The target is an HPt domain-containing protein from Schleiferiaceae.

Target sequence: MGNLFSLRQLEELSGGMSEFVDSMIETFLEHTPTQLNDLVKAFKEGRWVDMGNLAHKIKPSIDLFEIPGIQQTIRDVEKIGKSGAPTPDLESKVMEVQNVLNEVFKQLRNR

Starting antibody Fv, with heavy (HC) and light (LC) chains each numbered sequentially: VH: QVQLQQSGAELVRPGTSVKISCKASGYTVTILFLGWVKQRPGHGLEWIGDIRTIFDYTNYNEKFKGKATLTADTSSSTAYMQLSSLTSEDSAVYFCATFYYRGEYWGQGTTLTVSS VL: DIQMTQSSSSFSVSLGDRTTITCKASEDIGKYLAWFQQKPGNAPRLLISGASTLQTGVPSRFSGSGSGKDYTLSITSLQTEDVATYYCQQRDIGQSTFGGGTKLEIK

A model of the two together, with the target as the first chain:
């Protein structure tokens, strides 16, 4: 199975300095899993605006790592959450974000 | 090419606050990481902290927690450091620094003098 | 908290000589070591990142080596423009610290 992320943008923006690429990856791995868990918890508890705000916080990381398949999904979760009005497909979108990001965390830890 | 322009020198009284700015200019600049460093005469360089706006994360040296507050406005490519409850020990030159395309860029420094 | 020690605060060197500046970390910091040059009135200038990677525009007479806890900045054929203070910095993800600096002077 191939990687669900790309380091291309991070390497360009960090000037190719490997210590800063590593530092940004470790920041992502240290903090983003907690934000994801809080997002899923907010969804389960019906805290739609909190869920949307957490999606907003995670979105730039998804874009930086060019994570396929969830760039639009995280934007949808953000928009639905901030509207305060869940849609029938919200659960599937939240689960997709969770599943893909957890696999990205696993792949980055084993790089 | 990227340049970091810091706000000008400050002369302030003890017990007050100051906000130092660091504006990135040049080609289109995304602030991925921006750090702050303190230099007092005879004390070398001290890392204060950094802001990593893409992760909504601000990292502080424990020594400066409660002293420094780091923020950024990505729309204007400007980072800020507020120093509170100023004492003479806060008199120093303060630098900002960032990374962009094969380089590390430093501001020119902002001299802060805290005097009664 | 990782302490960075530069054992010499200053020393004098003759033009054209080879010199080394050492830096010792209190813990293994791997490749997360940088070297800076600073002249009075100026911001620090990054010379070396990743312990040994020479930065663009830095003269090839500068080199970095070391791993684990012990790191060295070498300057071959010292020039007048190399008179400055040199700092090491560990760049760990959570906390960063600088060495105390080593000032080079011309004999």
């Amino acid at each position: 199975m191939g990687n669900l992320f790309s380091l291309r943008q991070l390497e360009e923006l960090s000037g190719g300095m490997s210590e800063f690429v590593d530092s940004m990856i470790e920041t992502f791995l240290e903090h983003t899993p907690t934000q994801l868990n809080d997002l899923v918890k907010a969804f389960k508890e019906g805290r739609w605006v909190d869920m949307g705000n957490l999606a907003h916080k995670i979105k730039p990381s998804i874009d930086l790592f060019e994570i396929p398949g969830i760039q639009q999904t995280i934007r949808d979760v953000e928009k639905i959450g901030k509207s305060g009005a869940p849609t029938p497909d919200l659960e599937s979108k939240v689960m997709e974000v969770q599943n893909v990001l957890n696999e990205v965390f696993k792949q980055l830890r084993n790089r | 090419q990227v340049q970091l322009q810091q706000s000008g020198a400050e002369l302030v009284r003890p017990g007050t606050s100051v906000k130092i700015s660091c504006k990135a200019s040049g080609y289109t600049v995304t602030i991925l990481f921006l750090g702050w460093v303190k230099q007092r005469p005879g004390h070398g360089l001290e890392w204060i902290g950094d802001i990593r706006t893409i992760f909504d994360y601000t990292n502080y040296n424990e020594k400066f927690k409660g002293k420094a507050t780091l923020t950024a406005d990505t729309s204007s490519s400007t980072a800020y450091m507020q120093l509170s409850s100023l004492t003479s020990e806060d008199s120093a030159v303060y630098f900002c620094a960032t990374f962009y395309y094969r380089g590390e860029y430093w501001g020119q420094g902002t001299t802060l003098t805290v005097s009664s | 908290d990782i302490q960075m020690t530069q054992s010499s605060s200053s020393f004098s060197v003759s033009l054209g000589d080879r010199t080394t500046i050492t830096c010792k970390a209190s813990e293994d910091i791997g490749k997360y070591l940088a070297w800076f040059q600073q002249k009075p009135g100026n911001a620090p200038r990054l010379l070396i990142s990743g312990a040994s990677t020479l930065q663009t525009g830095v003269p090839s007479r500068f080199s970095g080596s070391g791993s684990g806890k012990d790191y060295t900045l070498s300057i071959t054929s010292l020039q007048t423009e190399d008179v400055a203070t040199y700092y090491c910095q560990q760049r760990d993800i959570g906390q960063s610290t600088f060495g105390g600096g080593t000032k080079l002077e011309i004999k």

Every structure here is computed, and every verdict on binding is a prediction from a modeled interface score, not a measurement.

Q: HC G103 grazes target G15 and M17, LC S49 grazes M17 and E19, and LC I93 rests on S23 and E26. How does HC G103->D / LC S49->N / LC I93->N fare?

A: It is inferior to the start by the score. LC N49 engages target M17 and E19, but the other new residues make no lasting contact. LC L46 leaves M17, and LC R91 loses its salt bridge to E19. These losses probably outweigh the gain.

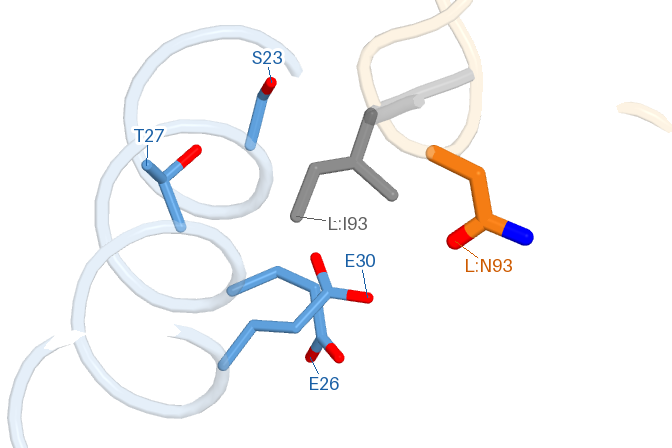
LC I93->N near target S23 and E26, with the old side chain gray, the new one orange and target residues blue. Dashes in these pictures mark polar contacts in a single prediction; the text follows the consensus of the predictions, so the two can differ.

Q: HC D56 forms a salt bridge with target K57, and the LC G50 backbone hydrogen-bonds to E19. What does HC D56->I / LC G50->I do?

A: It is predicted to be severely damaging, and the complex cannot be modeled reliably. Isoleucine cannot pair with a charge and may crowd the space glycine leaves.

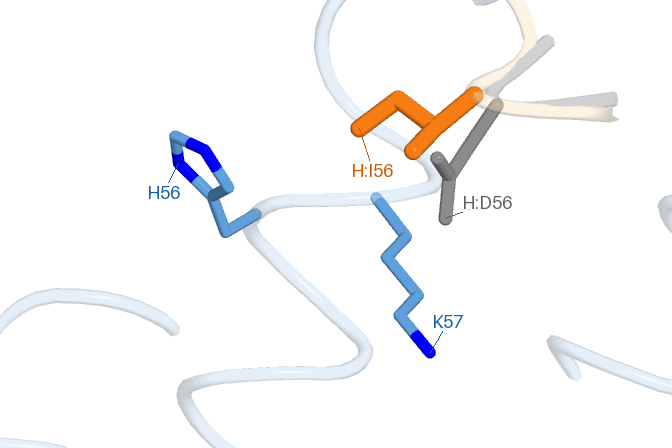
HC D56->I near target H56 and K57.

Q: HC I54 lies against target P60 and L64, and HC Y57 against T27 and H31. What about HC I54->V / HC Y57->K?

A: The predicted effect is positive, making this the running best. Both positions keep their partners. Between them, HC F55 reaches target L64, and the HC F55 and D56 backbones hydrogen-bond to H31. Slimmer side chains may let this CDR-H2 loop settle closer.

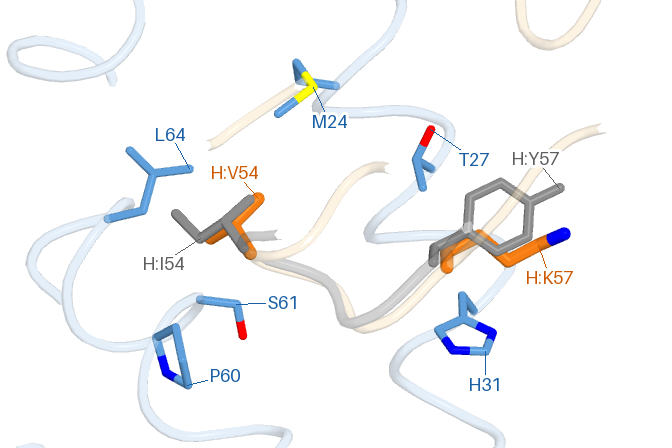
HC I54->V / HC Y57->K with target T27, H31, P60 and L64.

Q: HC R52 hydrogen-bonds to target S23 and T27, HC Y101 holds L13 by packing and a backbone hydrogen bond, and LC Q55 brushes M17. Does HC R52->F / HC Y101->K / LC Q55->R help?

A: It is computed to be strongly unfavorable. HC K101 keeps target L13, and LC R55 engages G15 and M17. HC F52 still packs but cannot supply arginine's hydrogen bonds, the likeliest cost.

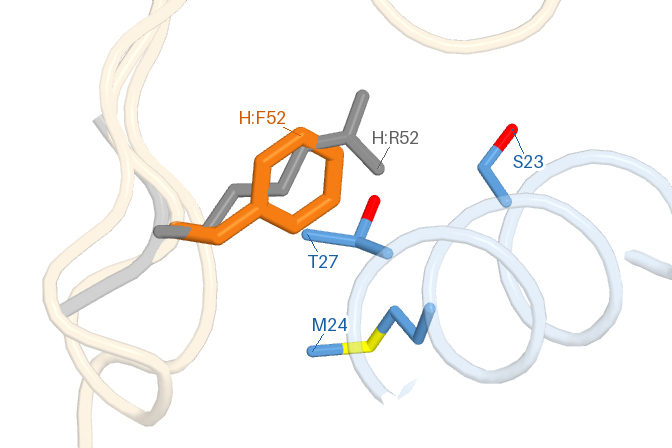
HC R52->F with target S23, M24 and T27.

Q: HC K57 lies along target T27 and H31, HC R102 touches G15, and LC R91 pairs with E19. How does HC K57->H / HC R102->G / LC R91->Y compare?

A: By the score, it is far inferior to the running best, despite new hydrogen bonds from HC H57 to target H31 and the HC G102 backbone to E12. LC Y91 touches E19 without a salt bridge. Removing three positive charges near a largely acidic surface may be responsible.

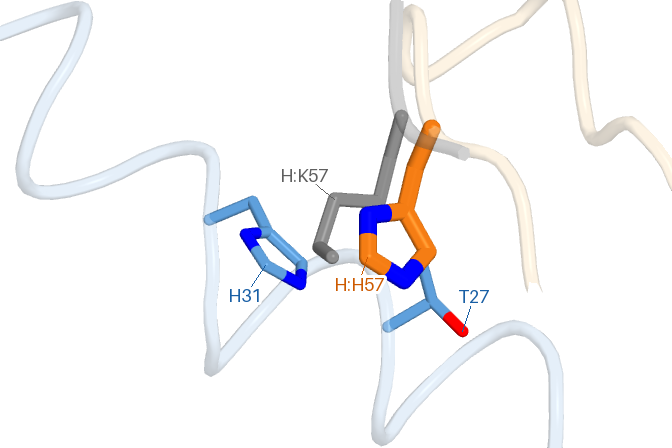
HC K57->H with target T27 and H31.

Q: With HC R52 bonded to target S23 and T27, and HC Y101 on L13, what follows from HC R52->L / HC Y101->W?

A: The predicted effect is negative. HC L52 only skims target M24, and HC W101 touches L13 without the backbone bond. Neighboring contacts shift, with HC F55 leaving L64. Losing arginine's bonds plausibly loosens the fit.

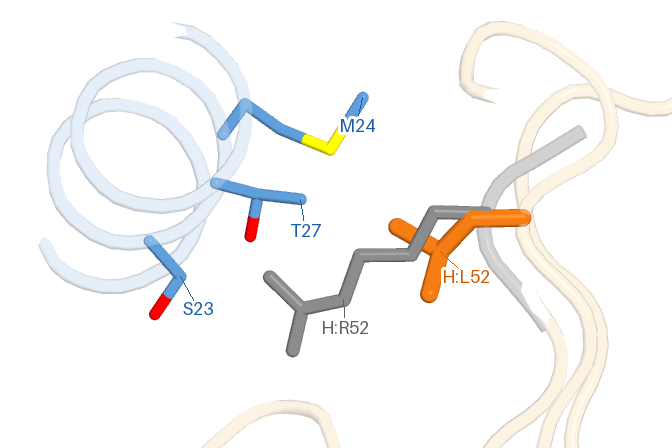
HC R52->L with target S23, M24 and T27.

Q: LC Y32 contacts target E19 and hydrogen-bonds to D22, while HC R52 bonds to S23 and T27. What of HC R52->L / LC Y32->N?

A: This mutant is predicted to be damaging. HC L52 retains only target M24, LC N32 retains only E19, and the LC R91 salt bridge disappears. Thinner polar contact across both chains is the probable reason.

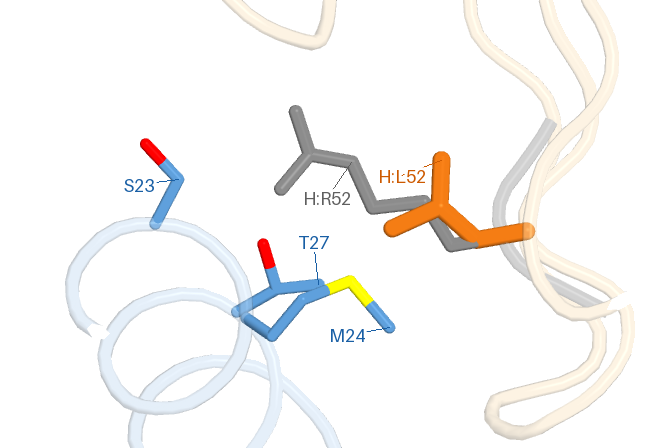
HC R52->L beside target S23, M24 and T27.

Q: HC R52 bonds to target S23 and T27, HC D56 to H31 and K57, and HC Y101 to L13. Where does HC R52->T / HC D56->S / HC Y101->R land?

A: It is markedly inferior by the score. HC R101 trades target L13 for a salt bridge to E12, while HC T52 and S56 hardly reach the target. They seem too short to replace the lost bonds.

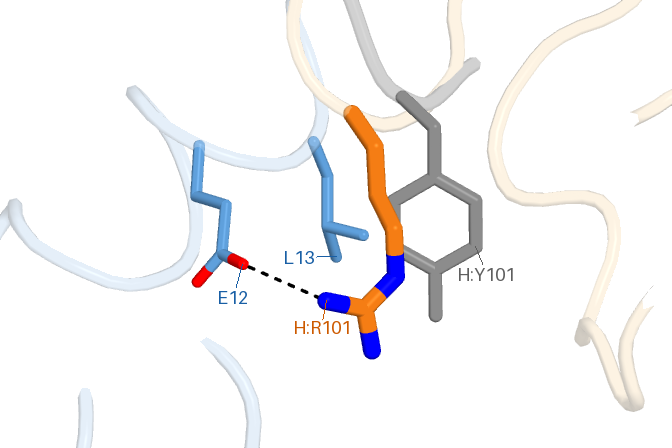
HC Y101->R with target E12 and L13.

Q: HC D56 pairs with target K57, HC Y100 rests on L13, and LC S49 lightly touches M17 and E19. How does HC D56->E / HC Y100->H / LC S49->T perform?

A: The predicted effect is sharply negative. No dependable binding arrangement emerges, so contacts cannot explain why such conservative replacements cost so much.

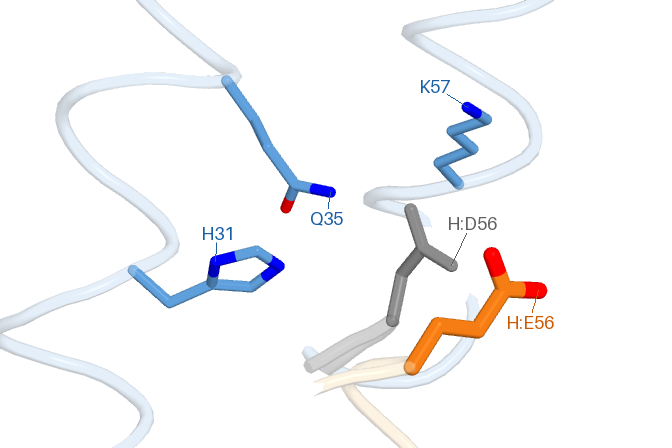
HC D56->E near target H31, Q35 and K57.

Q: HC R52 hydrogen-bonds to target S23 and T27, and HC Y101 leans on L13. What happens with HC R52->F / HC Y101->F?

A: It is computed to be highly unfavorable. HC F101 keeps only the backbone bond to target L13, and HC F52 packs without hydrogen bonding. As in every mutant lacking HC R52, HC F55 leaves L64, suggesting that the arginine helps position the loop.

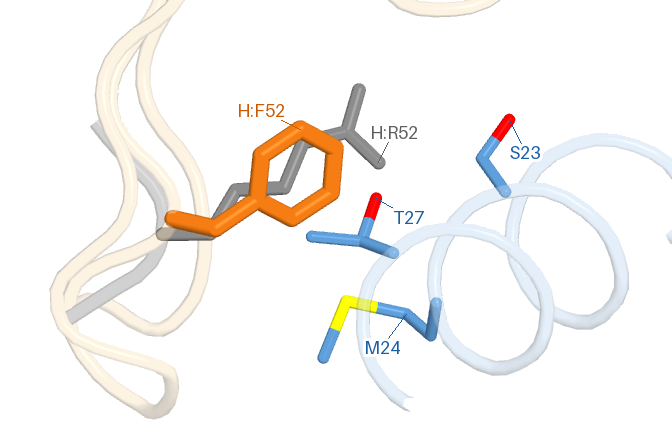
HC R52->F beside target S23, M24 and T27.

Q: HC R102 touches target G15, and LC R91 forms a salt bridge with E19. Is HC R102->L / LC R91->Y an improvement?

A: It is predicted to be very damaging, and its placement on the target is uncertain. Both mutants carrying LC Y91 fare poorly, which casts suspicion on it, though both also replace HC R102.

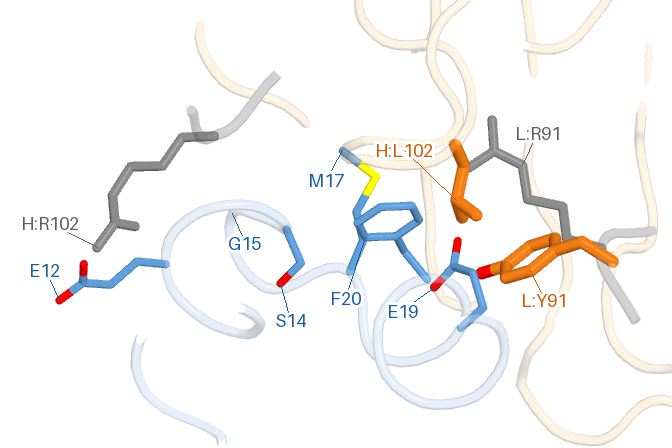
LC R91->Y / HC R102->L, laid onto the earlier design's pose, near target G15, E19 and F20.

Q: HC F55 nestles among target M24, T27, F28, S61, L64 and F65, and HC F99 covers M17 and F20. What does HC F55->W / HC F99->Y bring?

A: The score rates it greatly inferior. HC Y99 keeps its partners. HC W55 hydrogen-bonds to target T32 and S61 but loses F65, and HC R52, V54 and D56 each give up contact. The larger ring probably displaces the loop.

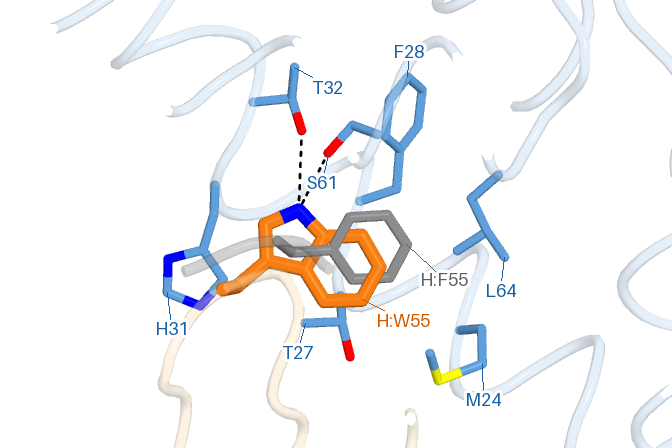
HC F55->W with target M24, F28, T32, S61 and L64.

Q: HC F99 contacts target M17 and F20, HC Y101 contacts L13, and LC Y32 contacts E19 and D22. How does HC F99->V / HC Y101->K / LC Y32->R fare?

A: It is predicted to be advantageous and becomes the running best. HC V99 meets target S14 and F20, HC K101 keeps L13, LC R32 touches E19, and HC L32 gains L64. Less bulk and more positive charge may suit this acidic region. HC K101 also appeared in an unfavorable mutant, so that setback likely came from its companions.

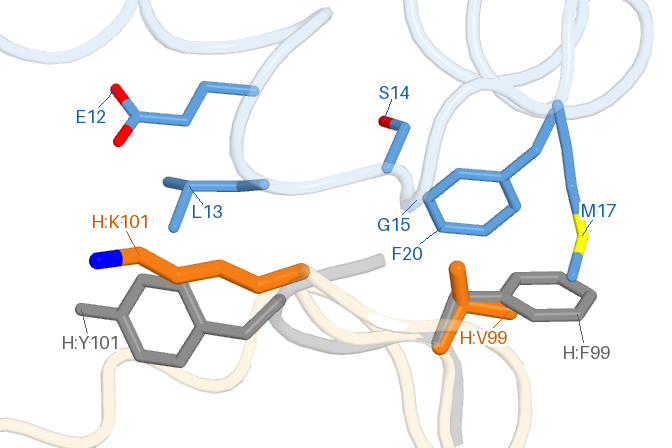
HC F99->V / HC Y101->K with target E12, L13, S14, M17 and F20.

Q: HC V99 sits against target S14 and F20, and HC E104 grazes M17. What about HC V99->L / HC E104->Q?

A: This is computed to be unfavorable. HC L99 trades target S14 for M17, and HC Q104 has no persistent partner. HC L32 leaves L64, and HC K101 stops packing against L13, perhaps because the longer leucine shifts its neighbors.

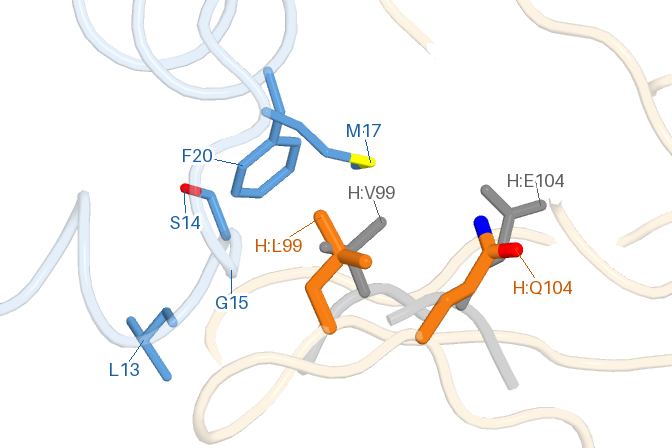
HC V99->L / HC E104->Q near target S14, M17 and F20.

Q: HC R102 now only brushes target G15, and LC I93 rests on S23 and E26. What does HC R102->Y / LC I93->V do?

A: It is superior by the score and is carried forward. Both positions keep their contacts, yet the HC K101 backbone bond to target L13 and the LC R91 salt bridge vanish, and LC D92 approaches the like-charged E26. HC K101 pairs with E12 in this model, but the contacts do not clearly explain the gain.

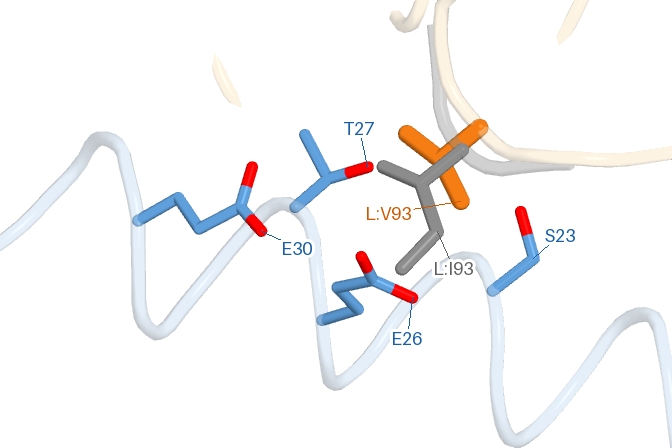
LC I93->V with target S23 and E26.

That mutant is the overall best, far superior to the start by the score, with a confidently modeled interface. It carries HC I54->V / HC Y57->K / HC F99->V / HC Y101->K / HC R102->Y / LC Y32->R / LC I93->V.

Final sequence: VH: QVQLQQSGAELVRPGTSVKISCKASGYTVTILFLGWVKQRPGHGLEWIGDIRTVFDKTNYNEKFKGKATLTADTSSSTAYMQLSSLTSEDSAVYFCATVYKYGEYWGQGTTLTVSS VL: DIQMTQSSSSFSVSLGDRTTITCKASEDIGKRLAWFQQKPGNAPRLLISGASTLQTGVPSRFSGSGSGKDYTLSITSLQTEDVATYYCQQRDVGQSTFGGGTKLEIK

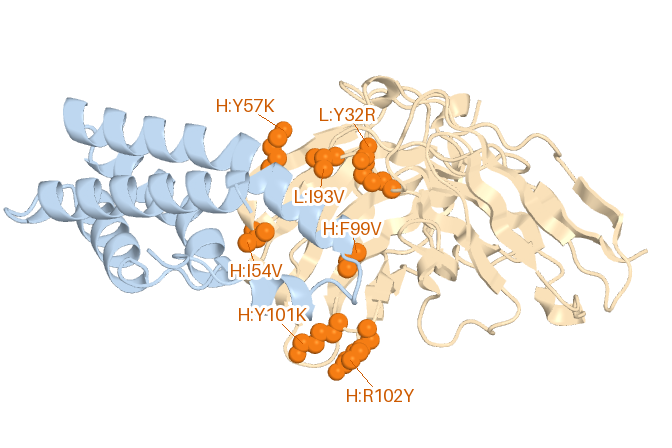
The whole final complex, with the target pale blue, the binder pale orange and side chains that differ from the start as orange spheres.

The predictions favor an interface built on CDR-H2: phenylalanine at HC 55 in the largely hydrophobic pocket of target M24, F28, L64 and F65, arginine at HC 52 bonding to S23 and T27, and aspartate at HC 56 pairing with target K57. Around these, they favor compact valines at HC 54, HC 99 and LC 93, lysine at HC 57 along target T27 and H31, and positive side chains at HC 101 and LC 32 near target E12 and E19.

They disfavor mutants that replace HC R52 or D56, enlarge HC F55, or put tyrosine at LC 91. Because no replacement was tried alone, each single-position preference remains an inference.